Interviewer: The target is a Sphingobacterium response regulator transcription factor, possibly just one domain: MEKVNIAIISNVRKLRCAYRILFDQDAQSPARIVLEGPSIETFGGKIDSLGKIDFLFLDYRLVLNNTALFFSLLNDYFPRTPIFLIVDKQHFKEAQRCTNYIKAFLSTDLHPAQLFSSIRETAKCHSYF

The starting minibinder is: MITKKTLMELAKKLFADDVEDEKKSEKDKQELKSAYNEFKAQVKDPEKVKDALYSIVYYLLLN

Computed backbone of the complex, before any changes:
Amino acid sequence: MEKVNIAIISNVRKLRCAYRILFDQDAQSPARIVLEGPSIETFGGKIDSLGKIDFLFLDYRLVLNNTALFFSLLNDYFPRTPIFLIVDKQHFKEAQRCTNYIKAFLSTDLHPAQLFSSIRETAKCHSYF
Amino acid sequence: MITKKTLMELAKKLFADDVEDEKKSEKDKQELKSAYNEFKAQVKDPEKVKDALYSIVYYLLLN
Repeated sequence: MEKVNIAIISNVRKLRCAYRILFDQDAQSPARIVLEGPSIETFGGKIDSLGKIDFLFLDYRLVLNNTALFFSLLNDYFPRTPIFLIVDKQHFKEAQRCTNYIKAFLSTDLHPAQLFSSIRETAKCHSYF
Repeated sequence: MITKKTLMELAKKLFADDVEDEKKSEKDKQELKSAYNEFKAQVKDPEKVKDALYSIVYYLLLN
């Protein structure tokens, strides 16, 4: 199975580094990070020059204060792109307001094998066409 | 493939940057040094190299 292309948006540098290291260094990884940045504005002029983005990993911190507005803006940049919302257990309840905008929550304590399985399953459904 | 050498180089860089962070307390710095020592023990065992990789990932996600 070809690797899926992931964009990650998070204002936390270590969080972006964690997923890049995981996907780059684990041979079982079904994905690669092709775009990353601290905010949606980072991608303004670059989206057209990049290849296909299959999934978006989004940090919950970015959407808590203006949830509907932020997801509307995000849809302009990444239309029809499944979103995984990155959240830790302590903030999962607060993140529930995002449920109807996202494909799934991505807990920061999720075992990598379970993460890889979720990516593969979503890719089968999304890439059918 | 994950190699022991590549993983050690990555870990050294990541933990060194955090230990040099003057905003961290001495307690936080001691926890970082302890985590790095645990990581070093894991990478010495070829069967635990993937566990060591995951430890770095979790460290970054939680810190």

Where do they meet?

Designer: Mainly along the target helix spanning R13 to Q25. The binder's third helix lays V57, L60 and L61 against a largely nonpolar patch including target A18, Y19 and L22, while binder Y54 reaches target D26, H111 and P112. All structures and binding effects here are computational judgments from a prediction model, not measurements.

Interviewer: What does K50R do?

Designer: It ranks about level with the start, which remains the baseline. Either side chain forms a salt bridge from the third helix to target D26, and arginine's added contact with target Q28 brings no apparent benefit.

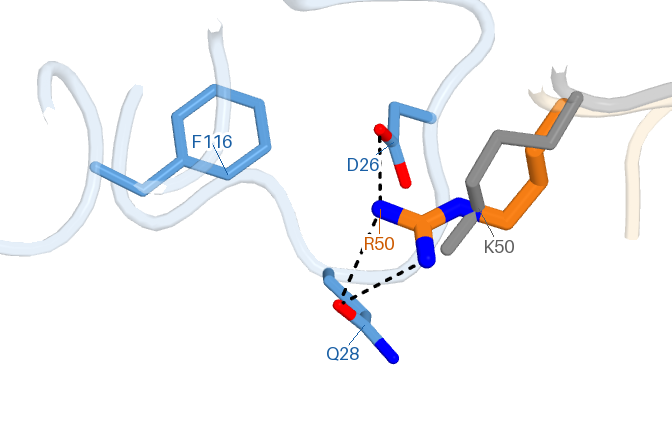
K50R near target D26, Q28 and F116, with the old side chain gray, the new one orange and target residues blue. The close-ups each come from a single predicted structure, whose polar contacts are dashed; the discussion ignores those that don't recur across predictions.

Interviewer: And L14K+L53V+L62I?

Designer: That mutant ranks lower, with no reliable placement on the target. Binder L14 had touched target I21, L53 lay against target Q25 and D26, and L62 grazed target T108. Adding charge or shortening a leucine could spoil the packing, but the mutations cannot be judged separately.

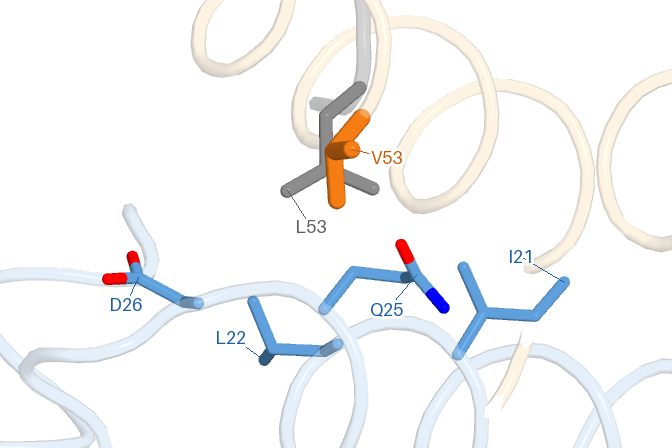
L53V beside target I21, L22, Q25 and D26.

Interviewer: What about L61M?

Designer: It is predicted to strengthen binding greatly and becomes the baseline. Methionine touches the same target residues as leucine: L15, A18, Y19 and T108. However, the binder shifts, bringing its F15 against target R13 and K14 and letting its L14 backbone hydrogen-bond to R13. A flexible, unbranched side chain may allow this new seating.

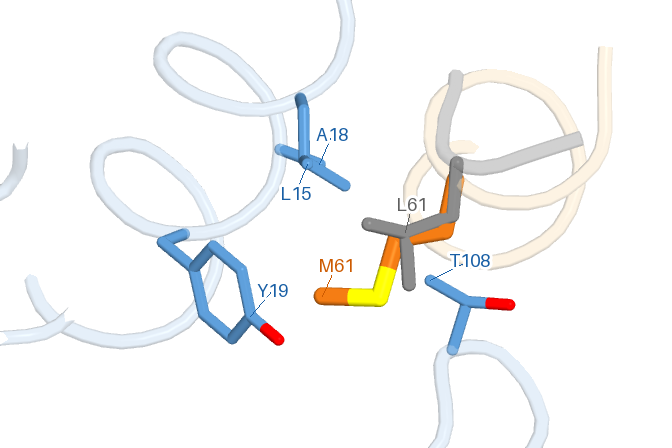
L61M among target L15, A18, Y19 and T108.

Interviewer: How does D17R fare?

Designer: It ranks far lower. In the loop after the binder's first helix, D17 held target R13 through a salt bridge and a backbone hydrogen bond. Arginine sets positive against positive, a likely reason the binder moves and loses its L14 and F15 contacts there.

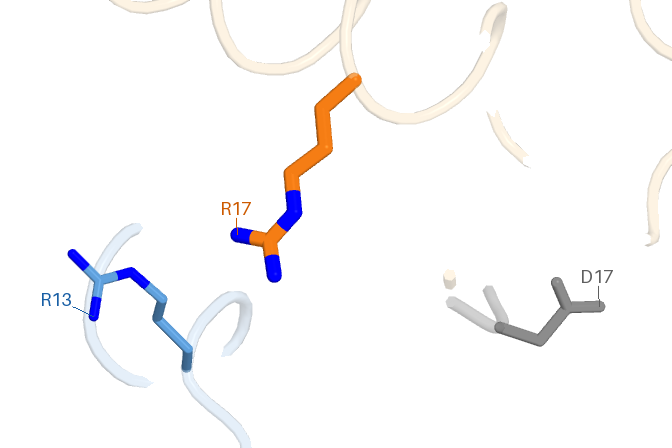
D17R near target R13, with the old binder superimposed on the new pose.

Interviewer: Suppose we take F15Y+L53R+L62F.

Designer: Predicted binding weakens sharply, and no dependable pose emerges. Binder F15 had rested against target R13, K14 and C17, L53 against Q25 and D26, and L62 against T108 and D109. Every replacement is larger, so crowding is plausible, though its source is unclear.

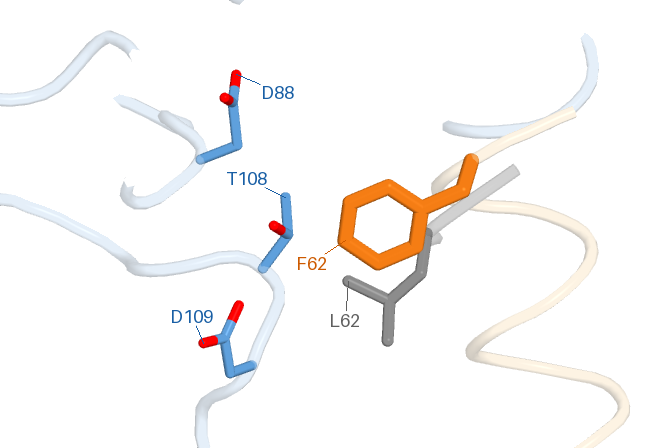
L62F beside target D88, T108 and D109.

Interviewer: What happens with V57F?

Designer: The mutant ranks well below the baseline. Valine, in the third helix, touched target L22, and phenylalanine also reaches A18, Y19 and P112. Yet the binder shifts and its F15 leaves target R13 and K14. The ring seems to gain local contact at the expense of the overall fit.

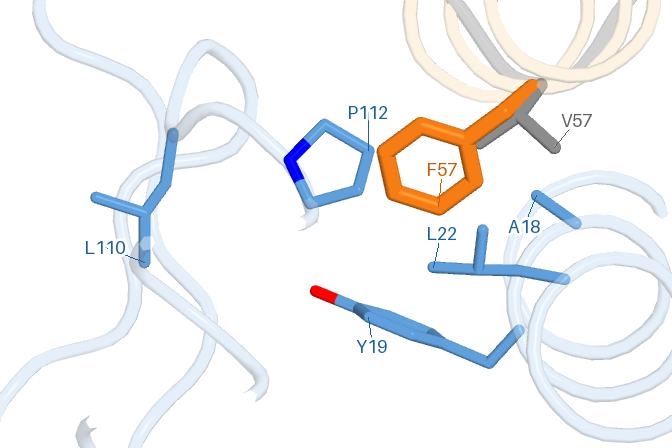
V57F among target A18, Y19, L22, L110 and P112.

Interviewer: And F15Q?

Designer: It is predicted to weaken binding considerably. The ring covered target R13, K14 and C17, whereas glutamine only brushes K14. Salt bridges from binder D17 to target R13 and binder E20 to target R16 also vanish, suggesting that this first-helix ring helps position the neighboring loop.

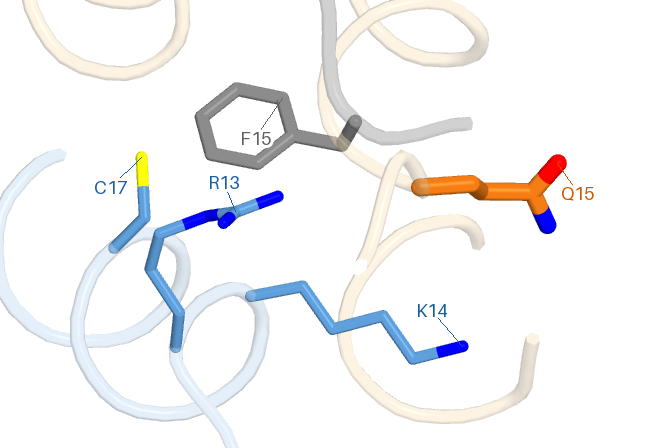
F15Q beside target R13, K14 and C17.

Interviewer: What does Y54A do?

Designer: It ranks much lower, and the model cannot place the binder with confidence. Tyrosine lay against target L22, H111 and P112 while hydrogen-bonding to D26. Alanine has neither the ring nor the hydroxyl, so it probably removes an anchor.

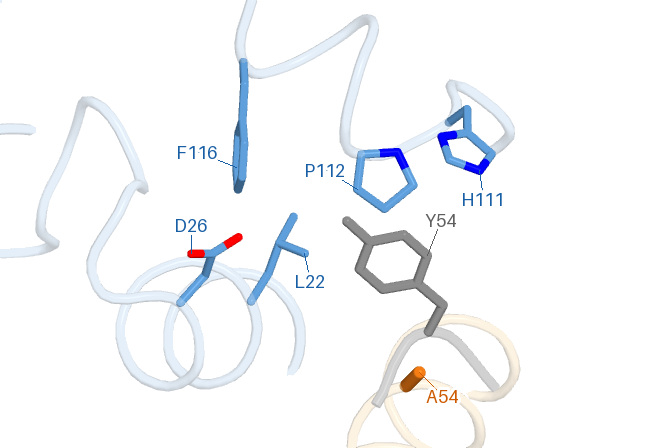
Y54A near target L22, D26, H111, P112 and F116.

Interviewer: How about D18E, in the loop?

Designer: Predicted binding is much weaker. Aspartate only skimmed target R13 and K14, and the longer glutamate makes a salt bridge with K14. But the pose changes and binder L14 and F15 lose their hold on that region, which apparently outweighs the new charge pair.

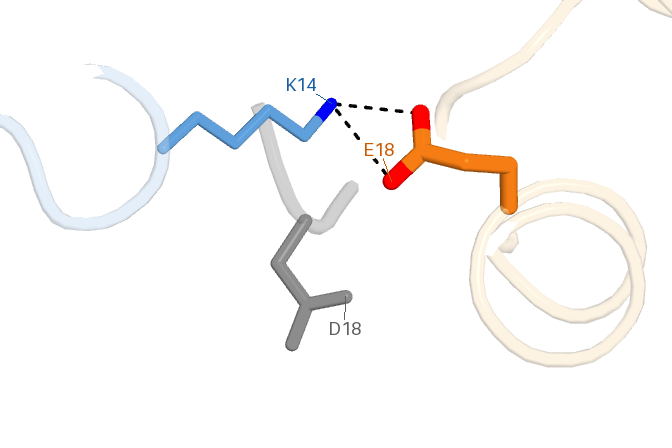
D18E near target K14, with the old binder superimposed on the new pose.

Interviewer: And L53H?

Designer: This mutant ranks far lower and has no trustworthy pose. Leucine sat against target Q25 and D26. Although both are polar, a rigid, polar histidine ring may fit their surface less well than leucine does.

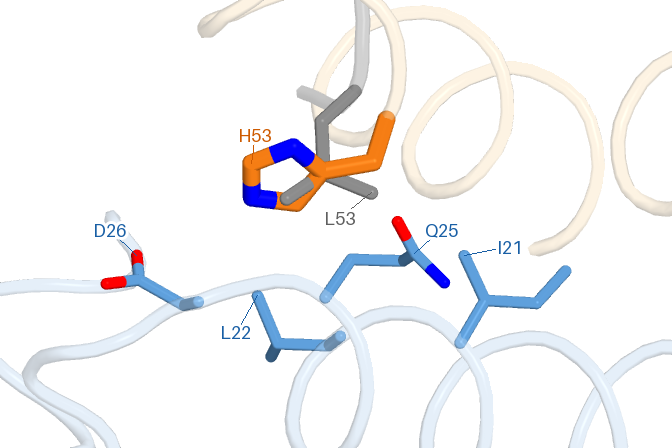
L53H beside target I21, L22, Q25 and D26.

Interviewer: What comes of K29E+V57I+L60K?

Designer: Together they are predicted to weaken binding substantially. In the second helix, binder E29 turns a repulsion with target R20 into a salt bridge but gives up the bridge to target E36. Binder I57 adds contact with target A18 and I21, while K60 loses target C17 and brings positive charge beside target K14. The loop's bridges to target R13 and R16 disappear too. Repulsion at position 60 is a reasonable suspect, though it is not isolated.

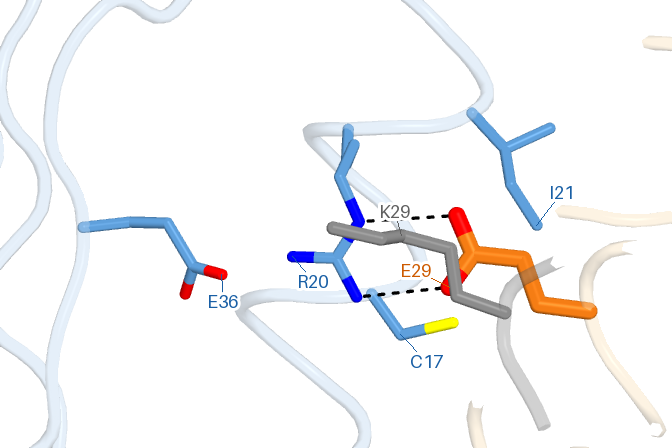
K29E near target C17, R20, I21 and E36.

Interviewer: And L14E+K33R+L60Q?

Designer: It ranks far below the baseline, without a convincing pose. Binder L14 had offered a backbone hydrogen bond to target R13, K33 touched I21 and paired with D24, and L60 covered K14, C17 and A18. Making both leucines polar may undermine the packing or the binder's own fold, but no single mutation can be blamed.

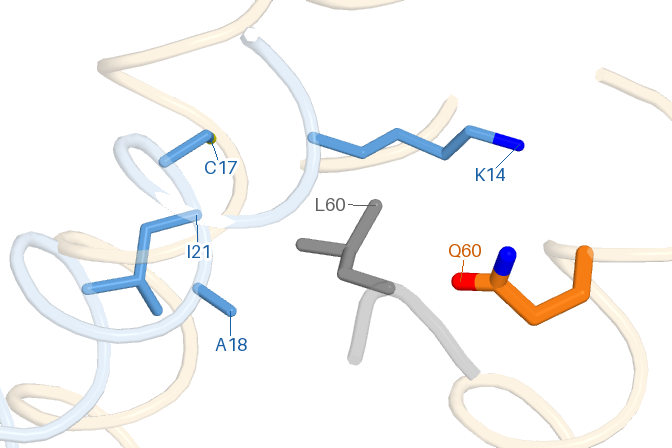
L60Q near target K14, C17, A18 and I21, with the mutant superimposed on the earlier pose.

Interviewer: What about E20H?

Designer: A large weakening of binding is predicted. The loop glutamate formed a salt bridge with target R16 and touched P38. Histidine keeps no consistent contact, and the binder shifts, losing its F15 contacts with target R13 and K14. The negative charge probably helps tether this end.

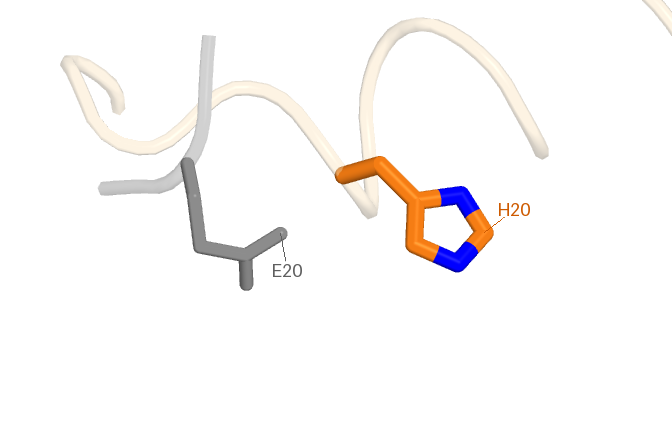
E20H with the old binder superimposed on the new pose and no target residue close enough to draw.

Interviewer: How does L62N fare?

Designer: It ranks higher and is carried forward as the baseline. At the end of the third helix, leucine simply lay against target T108 and D109. Asparagine stays against T108 and hydrogen-bonds to both its side chain and backbone, so an amide appears better matched to this polar rim.

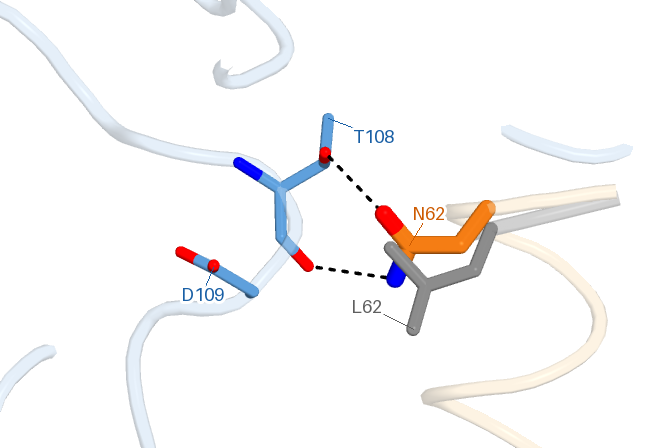
L62N beside target T108 and D109.

Interviewer: And E20D?

Designer: Predicted binding is essentially unchanged, so the baseline keeps glutamate. Aspartate preserves the salt bridge to target R16, although contact with target P38 goes, as does binder D17's backbone bond to target R13. Set beside histidine, this suggests that charge matters more than length.

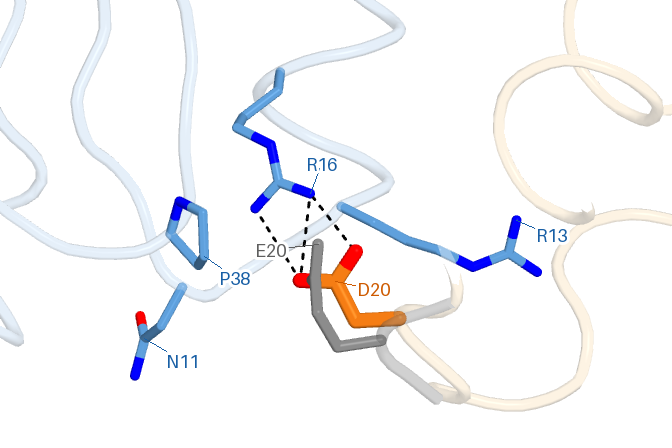
E20D near target N11, R13, R16 and P38.

Interviewer: What does D17N+E20L+Y54V do?

Designer: It ranks much lower, leaving the binder's placement uncertain. It removes the acids that paired with target R13 and R16, along with the tyrosine that bonded to target D26. Any of those losses could contribute.

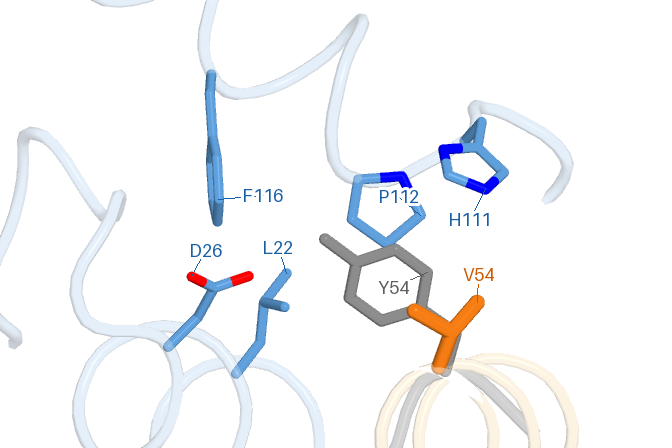
Y54V near target L22, D26, H111, P112 and F116.

Interviewer: What about V19I?

Designer: It is predicted to weaken binding markedly. Binder V19 hydrogen-bonded to target R13 through its backbone, while isoleucine has no lasting target contact. The extra carbon might disturb the loop's shape, but the contacts do not explain so large an effect.

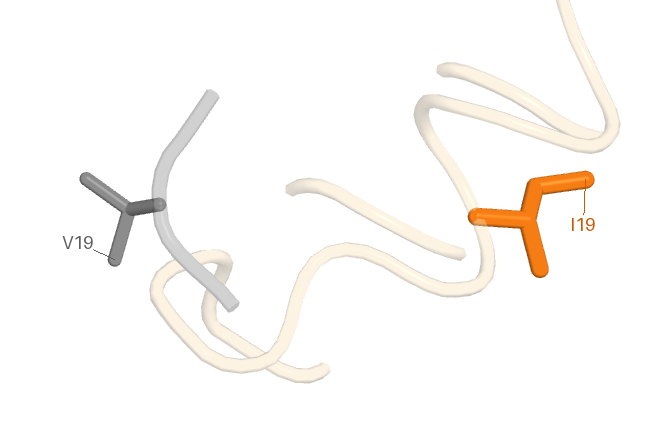
V19I with the old binder superimposed on the new pose and no target residue close enough to draw.

Interviewer: And M61K?

Designer: It ranks about the same, and methionine stays. Lysine still lies against target L15 and Y19, loses A18, and hydrogen-bonds to the backbone of target T108 and L110. It too is long and unbranched, and those bonds may offset the cost of placing a charge here.

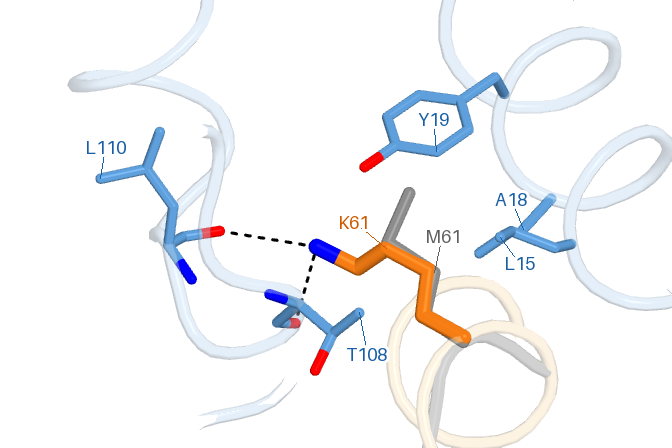
M61K among target L15, A18, Y19, T108 and L110.

Interviewer: What happens with S25T+K29L+K48E?

Designer: The combination is predicted to strengthen binding and becomes the baseline. Binder S25 hardly reached target R13, whereas threonine rests against it and forms a hydrogen bond. Binder L29 keeps contact with target C17 and R20, shedding both lysine's repulsion with R20 and its bridge to target E36. Position 48 has no stable target contact before or after. Binder E26 now pairs with target R20 and binder D18 bonds to the target K14 backbone, though binder D17 loses its salt bridge. The credit belongs to the set.

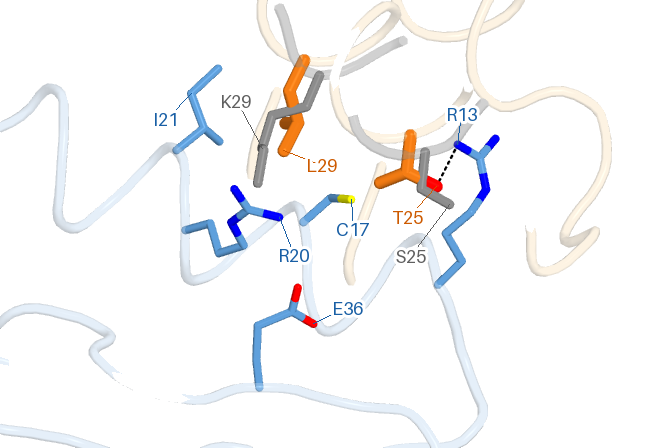
K29L and S25T near target R13, C17, R20, I21 and E36.

Interviewer: Which design is best overall?

Designer: The one carrying S25T+K29L+K48E+L61M+L62N, which ranks far above the start and has a confidently predicted interface: MITKKTLMELAKKLFADDVEDEKKTEKDLQELKSAYNEFKAQVKDPEEVKDALYSIVYYLMNN

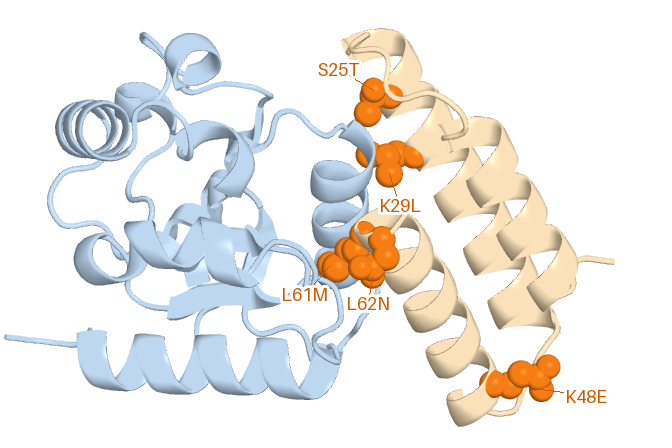
The final complex, with the target pale blue, the binder pale orange and side chains that differ from the start as orange spheres.

Interviewer: So what does this target want from a binder?

Designer: The predictions favor a closely fitted third helix, with leucine at binder position 53, tyrosine at 54 reaching target D26, a small valine at 57 against target L22, and a long, unbranched side chain at 61 beside target L15 and Y19. At 62, they favor asparagine bonding to target T108.

Around target R13, K14 and R16, they favor binder F15 followed by a loop that keeps D17, D18, V19 and an acid at 20. Threonine at 25 and leucine at 29 have support only as part of a combination, and the case for keeping L60 also rests on combined mutations.

They disfavor positive charge at 17, a bulky ring at 57, histidine at 53, and loss of the rings at 15 or 54. Even an added salt bridge or extra packing can rank lower when the binder shifts and loses its hold around target R13.